Human interferon lambda-1 is a helical cytokine of the antiviral response. The site addressed here combines an exposed loop, a neighboring aromatic patch and a stretch of helical surface rich in positive charge.

The target sequence is: GPVPTSKPTTTGKGCHIGRFKSLSPQELASFKKARDALEESLKLKNWSCSSPVFPGNWDLRLLQVRERPVALEAELALTLKVLEAAAGPALEDVLDQPLHTLHHILSQLQACIQPQPTAGPRPRGRLHHWLHRLQEAPKKESAGCLEASVTFNLFRLLTRDLKYVADGNLCLRTSTHPEST

The starting design, a 93-residue minibinder, is: NKKIRRRNLLQFINVFFGGGSEESDEIVKKLKKVLKSDDDDVDDELEEIKKMLEKRVKELEKEIENAEDPDSDETYDLKLEKDELEVVLRFLQ

The predicted pose of the binder on its target:
Amino acid sequence: GPVPTSKPTTTGKGCHIGRFKSLSPQELASFKKARDALEESLKLKNWSCSSPVFPGNWDLRLLQVRERPVALEAELALTLKVLEAAAGPALEDVLDQPLHTLHHILSQLQACIQPQPTAGPRPRGRLHHWLHRLQEAPKKESAGCLEASVTFNLFRLLTRDLKYVADGNLCLRTSTHPEST
Amino acid sequence: NKKIRRRNLLQFINVFFGGGSEESDEIVKKLKKVLKSDDDDVDDELEEIKKMLEKRVKELEKEIENAEDPDSDETYDLKLEKDELEVVLRFLQ
């Protein structure tokens, strides 16, 4: 028989990112508490960004449907990395459940992406520029800028960005608009 | 400190605020002008702007509550506009 692959194989049945397009009231409350605590911490810091980590037009509708999971994975990975670094003693309790939920979402998203060949076409155009910006931000920007960026971006990620990826995975992509909206 | 919070709010507006409507953009434009001023005597202007923002947030809440499709793109855009204005309000306090 065939040798098991070295990677977990998901046949689409294991990709259940759609359950996260609507967070429960309890999940939303935990994220709201975390956001409020992070914002209070940021109010006491003299932070600045040299350039936007998430461009002002960060809207996954501007990407092809197949590109959206890749952008969301990068967005979520950066968010987790920054929030984990920010989770000192003052924030660890309030961030515990949010970090657990974000890790779960990332794990599910990665399972949806993992079956793709690693030698697929390199990202070009808008996706390339967005990924490059997210990759460079930890090298160029202060911790305060990174914390502010992921904090202010958190609810766009959880509500709109996640929805666009979850809907794309569950809906047949039978049409594309001639121009973006 | 009041100066740090106002500086951070200007950073938020310049780098993160995406807007969503002409009404919200005009209120934030007025705020940005006040925040760039070196005048220490702007509390009345900020309080007026705070009330304008509070009114706009309430309007957005009602529009979201009255939305026929809470999962539409338009409804999510309203939620994000509201969320951005709420950041501004929290930093004005």

Binder helix 1 lies along the target loop around K45 to P52 and reaches the aromatic patch formed by W47 and F152. Binder helix 4 runs from the target's basic R61, R160 and K163, past F152, to E39 and K43. Each round makes one or more substitutions in the working design, the best so far, and is judged against it. All structures and effects on binding are computed predictions, untested by experiment.

## Round 1: F12Y

Binder F12, in helix 1, rests against target F152. With tyrosine here, the design ranks about the same, and the substitution is not kept. Y12 touches target W47 as well as F152, so the patch seems to accept a hydroxyl on the ring without rewarding it.

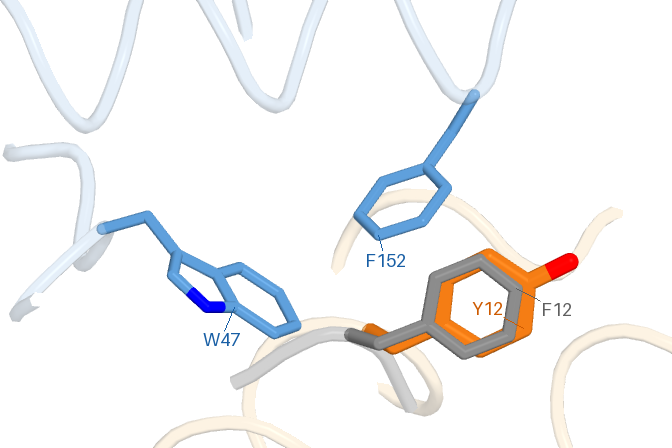
F12Y beside target W47 and F152, with the old side chain gray, the new one orange and target residues blue. Dashes in these pictures mark polar contacts in a single prediction; some don't hold up in repeat predictions, and the text doesn't count them.

## Round 2: L80D and V87A

In binder helix 4, L80 lies against target R156 and R160, while V87 meets target F152. The pair of substitutions ranks far worse. D80 forms a salt bridge with R160 but leaves R156, and A87 has no stable partner. Both changes remove nonpolar surface, a plausible cost that cannot be assigned to either alone.

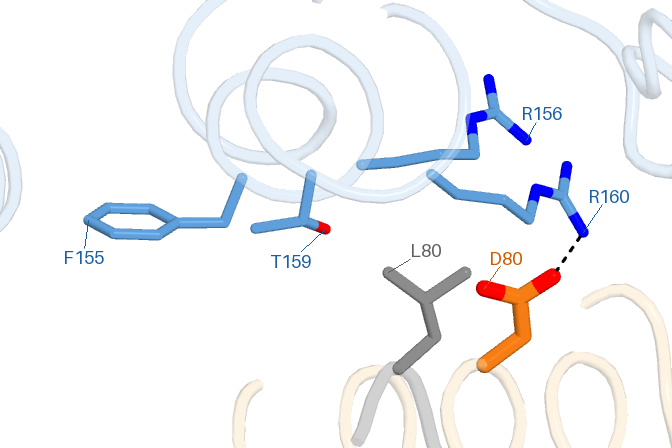
L80D with target F155, R156, T159 and R160.

## Round 3: R5K

Binder R5, early in helix 1, leans on target K43. Lysine in its place ranks worse. K5 only grazes target K43 and L44. Since the charge is unchanged, arginine's longer reach or broad guanidinium group is probably what helps.

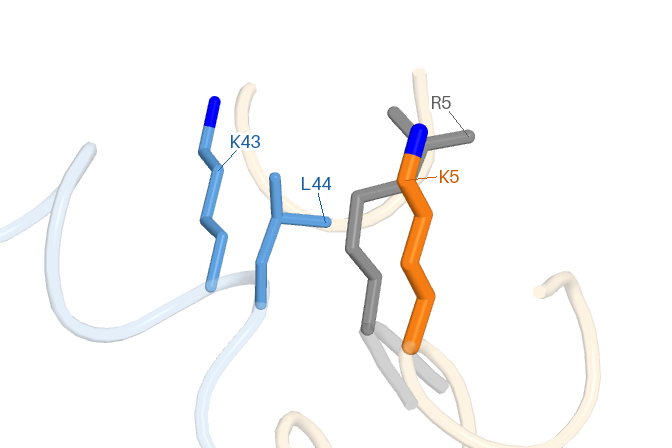
R5K near target K43 and L44.

## Round 4: F12Y and R90N

Binder F12 contacts target F152. Binder R90, late in helix 4, makes a salt bridge with target E39 and a backbone hydrogen bond to K43, while sitting near the like-charged R35. This variant ranks far worse. Y12 stays on F152 and N90 hydrogen-bonds to K43, but the salt bridge is gone. Because F12Y alone is neutral, R90N is the likely cause, presumably through that lost charge pair.

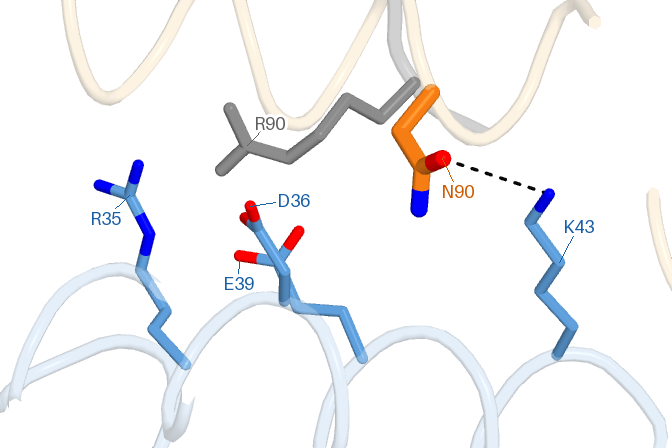
R90N among target R35, D36, E39 and K43.

## Round 5: Q11F and D71Q

Binder Q11, in helix 1, touches target W47 and S48 and hydrogen-bonds to the C49 backbone. Binder loop residue D71 bonds through its own backbone to target K163. The ranking is essentially unchanged, and neither substitution is kept. F11 retains only S48, while Q71 preserves the backbone bond and adds a hydrogen bond to target S22. Both changes may be tolerated, or their effects may cancel.

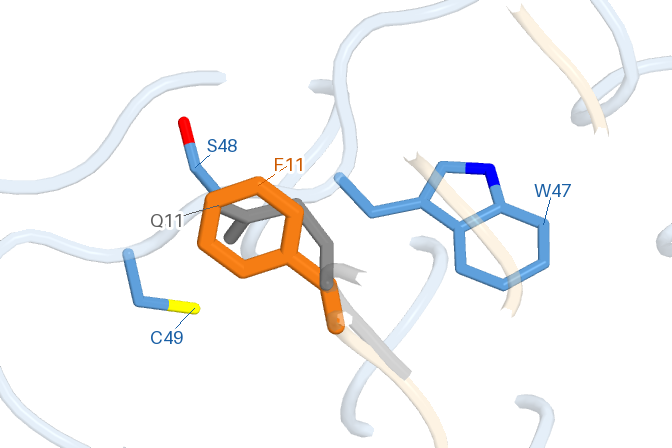
Q11F alongside target W47, S48 and C49.

## Round 6: Q11T and V87W

Binder Q11 lies along target W47 to C49, and binder V87 sits against target F152. Together the substitutions rank far worse. T11 touches S48 and C49, while W87 contacts target E39, W47 and F152 and hydrogen-bonds to E39. Added contacts need not mean a better fit: the indole may crowd the patch, or the β-branched threonine may suit helix 1 poorly.

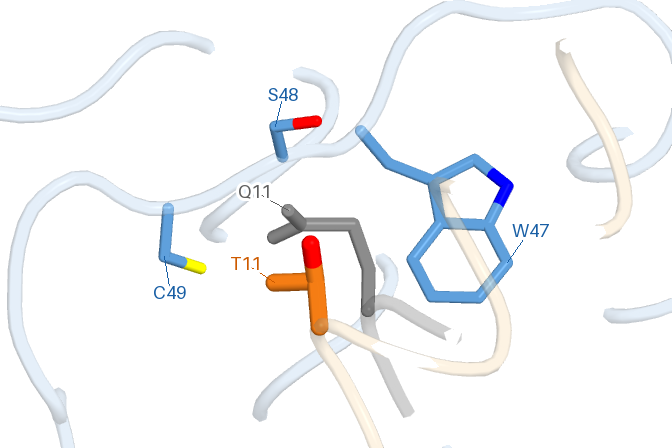
Q11T with target W47, S48 and C49.

## Round 7: N8W and F12M

In binder helix 1, N8 hydrogen-bonds to the target backbone at L42 and K45 and touches W47, while F12 meets target F152. The result ranks far worse. W8 lies against target K43, W47 and F152 without those hydrogen bonds, M12 keeps F152, and the binder shifts on the target. The small amide may help set the position of helix 1, though methionine could share the blame.

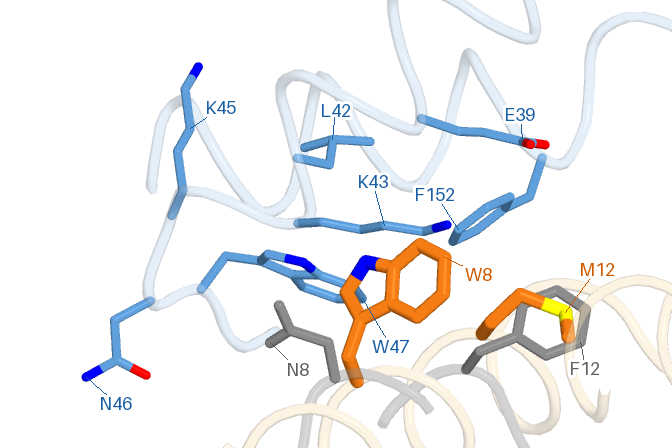
N8W and F12M with target residues including L42, K45, W47 and F152.

## Round 8: F12M and D83W

Binder F12 rests on target F152, whereas binder D83, midway along helix 4, only brushes target F155. This combination ranks worse. M12 reaches target W47 and F152, and W83 covers F152 and F155. These richer contacts do not explain the decline, which could reflect the missing ring at binder position 12 or the added bulk at 83.

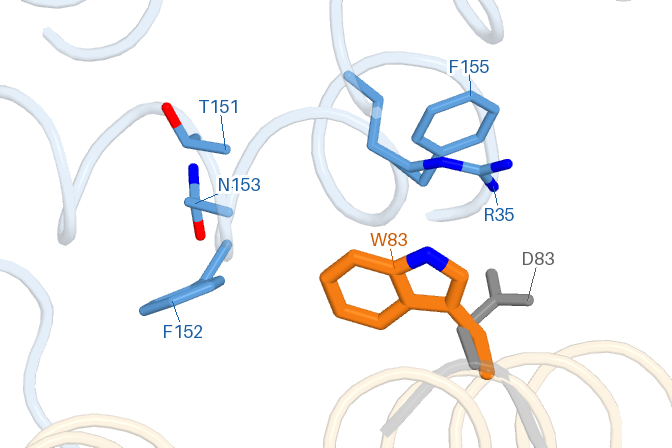
D83W near target R35, F152 and F155.

## Round 9: F12V and D77Y

Binder F12 touches target F152, and binder D77, in helix 4, forms salt bridges with target R61 and R160. The new design ranks far worse. V12 contacts target W47 and F152, Y77 hydrogen-bonds to target D59, and the binder settles into a different position. Losing the carboxylate between the arginines probably removes an anchor, although the smaller valine may also contribute.

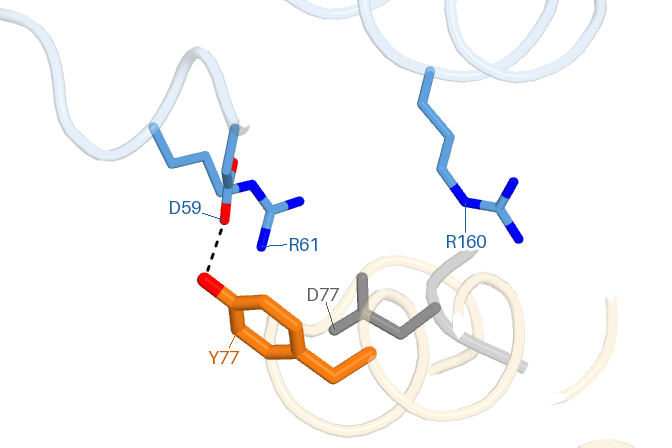
D77Y with target D59, R61 and R160.

## Round 10: Q11K

Binder Q11 contacts target W47 and S48 and bonds to the C49 backbone. With lysine, the design ranks worse. K11 still touches W47 but directs its hydrogen bonds to target N46 and the W47 backbone. Q11F also gives up the C49 bond with no net penalty, so a likelier problem is the redirected side chain or its positive charge, beside a target segment already carrying K43 and K45.

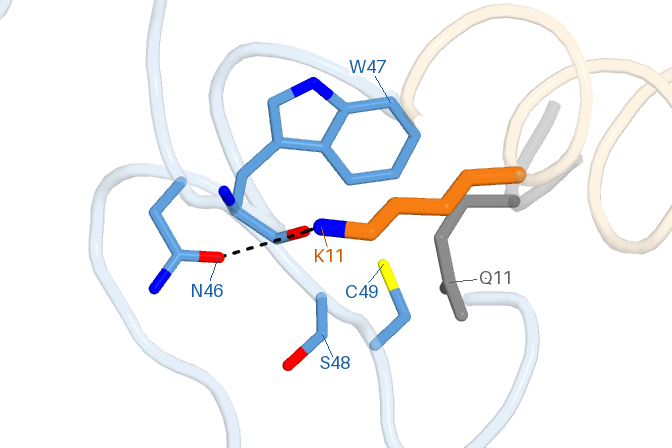
Q11K along target N46, W47, S48 and C49.

## Round 11: D71Y

Binder D71 hydrogen-bonds to target K163 through its backbone. Tyrosine leaves the ranking about level and is not adopted. Y71 makes the same bond, as Q71 does, which suggests that side-chain identity matters little at this loop position.

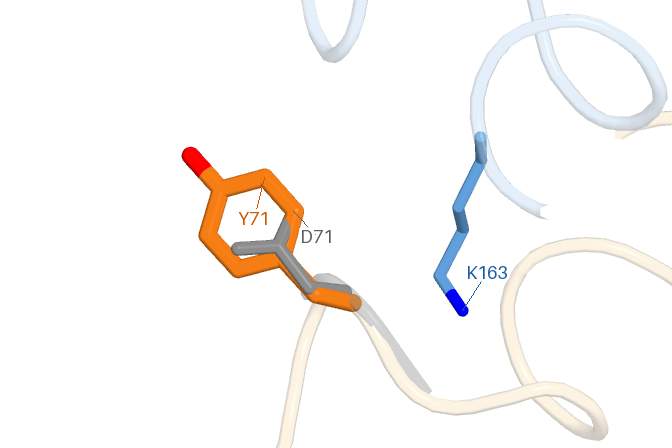
D71Y beside target K163.

## Round 12: Y76E and F91Y

In binder helix 4, Y76 lies across target T159, R160 and K163, and F91 touches target E39, K43 and F152. The variant ranks worse. E76 gains salt bridges to R160 and K163 and a hydrogen bond to target Y164, while Y91 loses E39. The charge pairs may not repay the cost of stripping water from glutamate, or the new hydroxyl on Y91 may fit poorly.

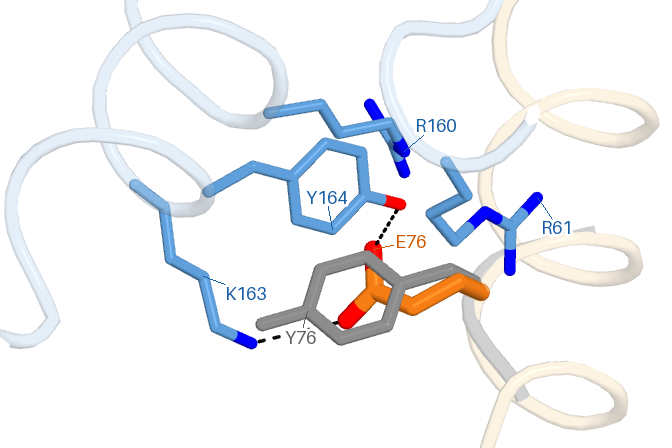
Y76E with target R61, R160, K163 and Y164, the old binder superimposed on the new pose.

## Round 13: I4L

Binder I4, near the start of helix 1, makes only glancing contact with target K43 and K45. Leucine ranks slightly better and enters the working design. L4 nestles against target L44, K45 and N46. The two side chains are isomers, so the small gain probably comes from shape, with leucine branching farther from the backbone, or from its greater preference for helices.

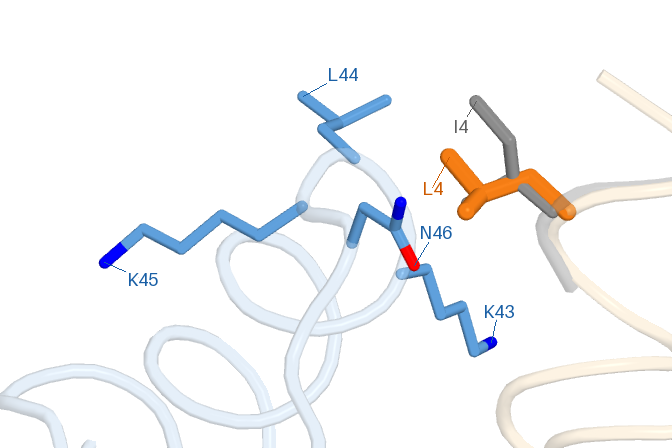
I4L beside target K43, L44, K45 and N46.

## Round 14: Q11K and D73E

Binder Q11 contacts target W47 to C49. Binder D73, early in helix 4, touches target Y164 and forms a salt bridge with R61. The pair ranks worse than the new working design. K11 again bonds to target N46 and the W47 backbone, while E73 preserves the salt bridge and the Y164 contact. Q11K, already unfavorable alone, could account for the drop.

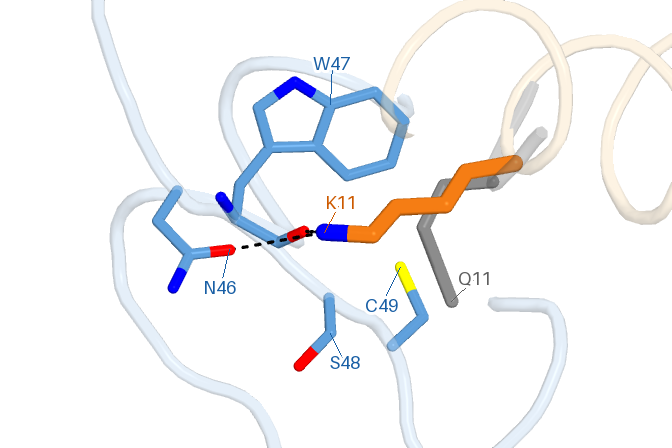
Q11K with the target loop from N46 to C49.

## Round 15: F12Y and Y76I

Binder F12 sits on target F152, and binder Y76 spans target T159, R160 and K163. This design ranks better, and both substitutions carry forward. Y12 touches target W47 and F152, while I76 stays against R160 and K163. F12Y is neutral in the starting design, which points toward Y76I, although it is not tested alone. A compact hydrophobe may fit well against the carbon stems of these basic residues.

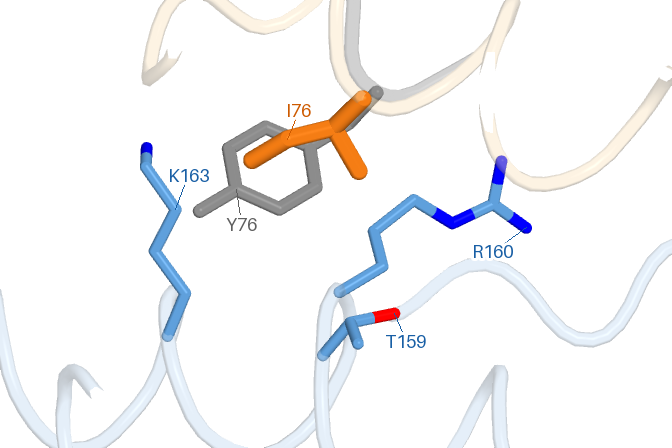
Y76I against target T159, R160 and K163.

## Round 16: G18V and D83N

Binder G18, in the loop after helix 1, has no consistent target contact, and binder D83 now forms a salt bridge with target R35. The variant ranks better, so both substitutions join the working design. V18 reaches target G56, and N83 trades the salt bridge for contact with target F155. Valine may extend the interface or stiffen the loop, and a neutral amide may suit an aromatic neighbor, but their shares cannot be separated.

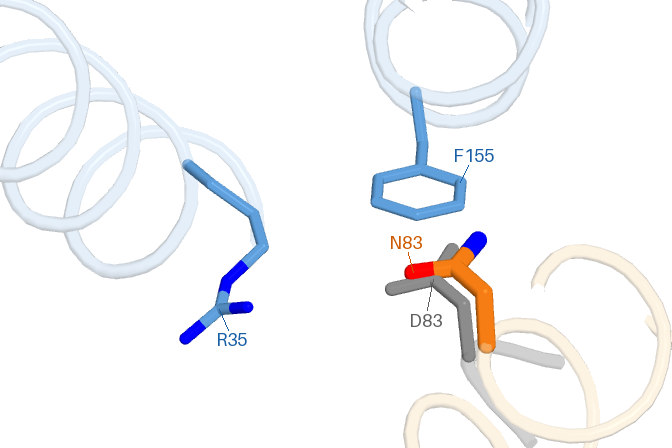
D83N with target R35 and F155.

## Round 17: Q11K and L80D

Binder Q11 now touches target W47 and S48, and binder L80 lies against target F155, R156 and R160. The combination ranks worse. K11 repeats its bonds to target N46 and the W47 backbone, while D80 has only a salt bridge with R160. Lysine's earlier penalty probably recurs, and losing leucine's nonpolar contacts may add to it.

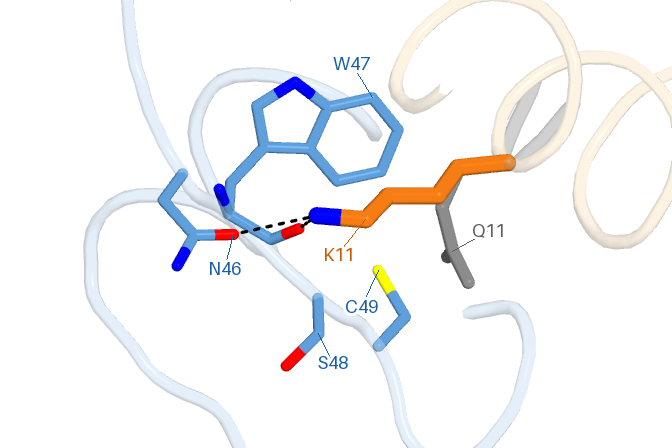
Q11K near target N46, W47, S48 and C49.

## Round 18: D73M

Binder D73 rests against target R61 and Y164, with a salt bridge to the former and now a hydrogen bond to the latter. Methionine ranks about the same, so aspartate stays. M73 touches both residues without the polar bonds. Its nonpolar contact may compensate, as may a new salt bridge between binder D71 and target K163.

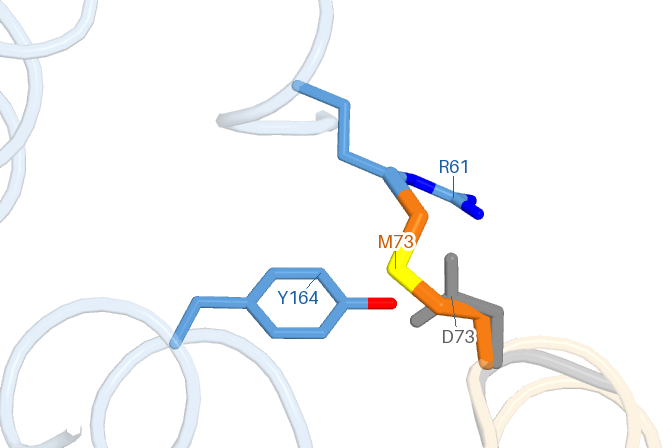
D73M beside target R61 and Y164.

## Round 19: D77R and K79W

In binder helix 4, D77 pairs with target R61 and R160, and K79 touches target F155. With these substitutions the design ranks worse. R77 finds no lasting target contact, while W79 meets target F155 and T159. Reversing the charge beside the arginines is the likelier cause and agrees with the D77Y result, though neither round changes D77 alone.

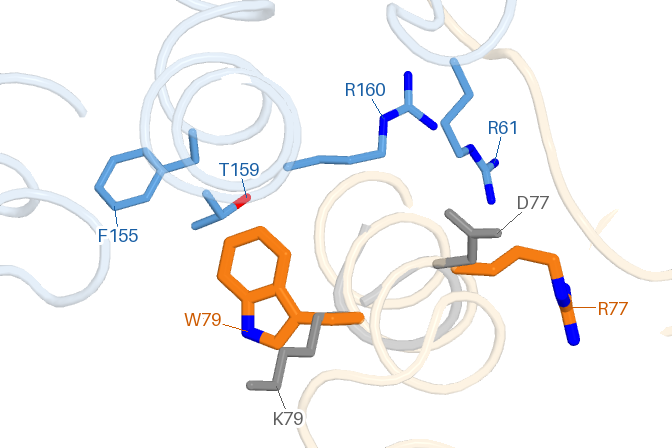
K79W and D77R with target R61, F155, T159 and R160.

## What the target favors

The best design carries I4L, F12Y, G18V, Y76I and D83N. It ranks far better than the start, and its interface is predicted with confidence.

Its sequence is: NKKLRRRNLLQYINVFFVGGSEESDEIVKKLKKVLKSDDDDVDDELEEIKKMLEKRVKELEKEIENAEDPDSDETIDLKLEKNELEVVLRFLQ

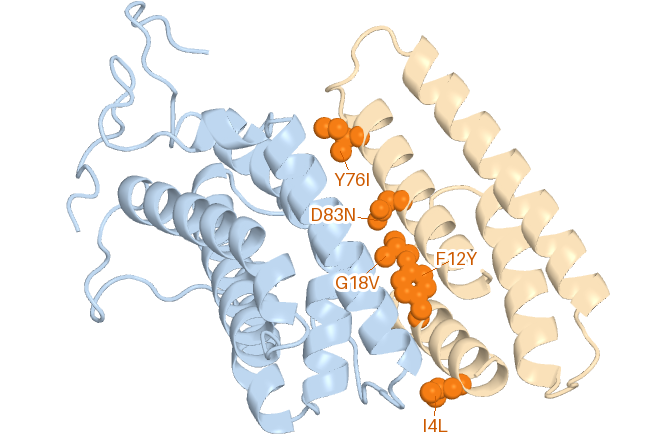
The final complex, with the target pale blue, the binder pale orange and side chains that differ from the start as orange spheres.

On binder helix 1, the predictions favor leucine at position 4 against the target loop, arginine over lysine at 5, and asparagine at 8 to bond with the target backbone. An aromatic ring at binder position 12 suits target F152. Binder V15 and F16 add nonpolar contact but are never varied, and the best design extends that surface with valine at 18.

On binder helix 4, the predictions favor an acid at 77 facing target R61 and R160, and arginine at 90 facing target E39. The best-ranked design surrounds these with hydrophobic side chains at binder positions 76, 80, 87 and 91 and a neutral amide at 83, although the evidence comes from paired substitutions. Binder positions 71 and 73 appear more permissive.

The predictions argue against lysine at binder position 11 and against giving up the salt bridges at 77 or 90. Designs with acids at 76 or 80, or tryptophan at 8, 79, 83 or 87, also rank worse, always alongside another change. Overall, modeled binding benefits from preserving the polar anchors and fitting modestly sized side chains around them.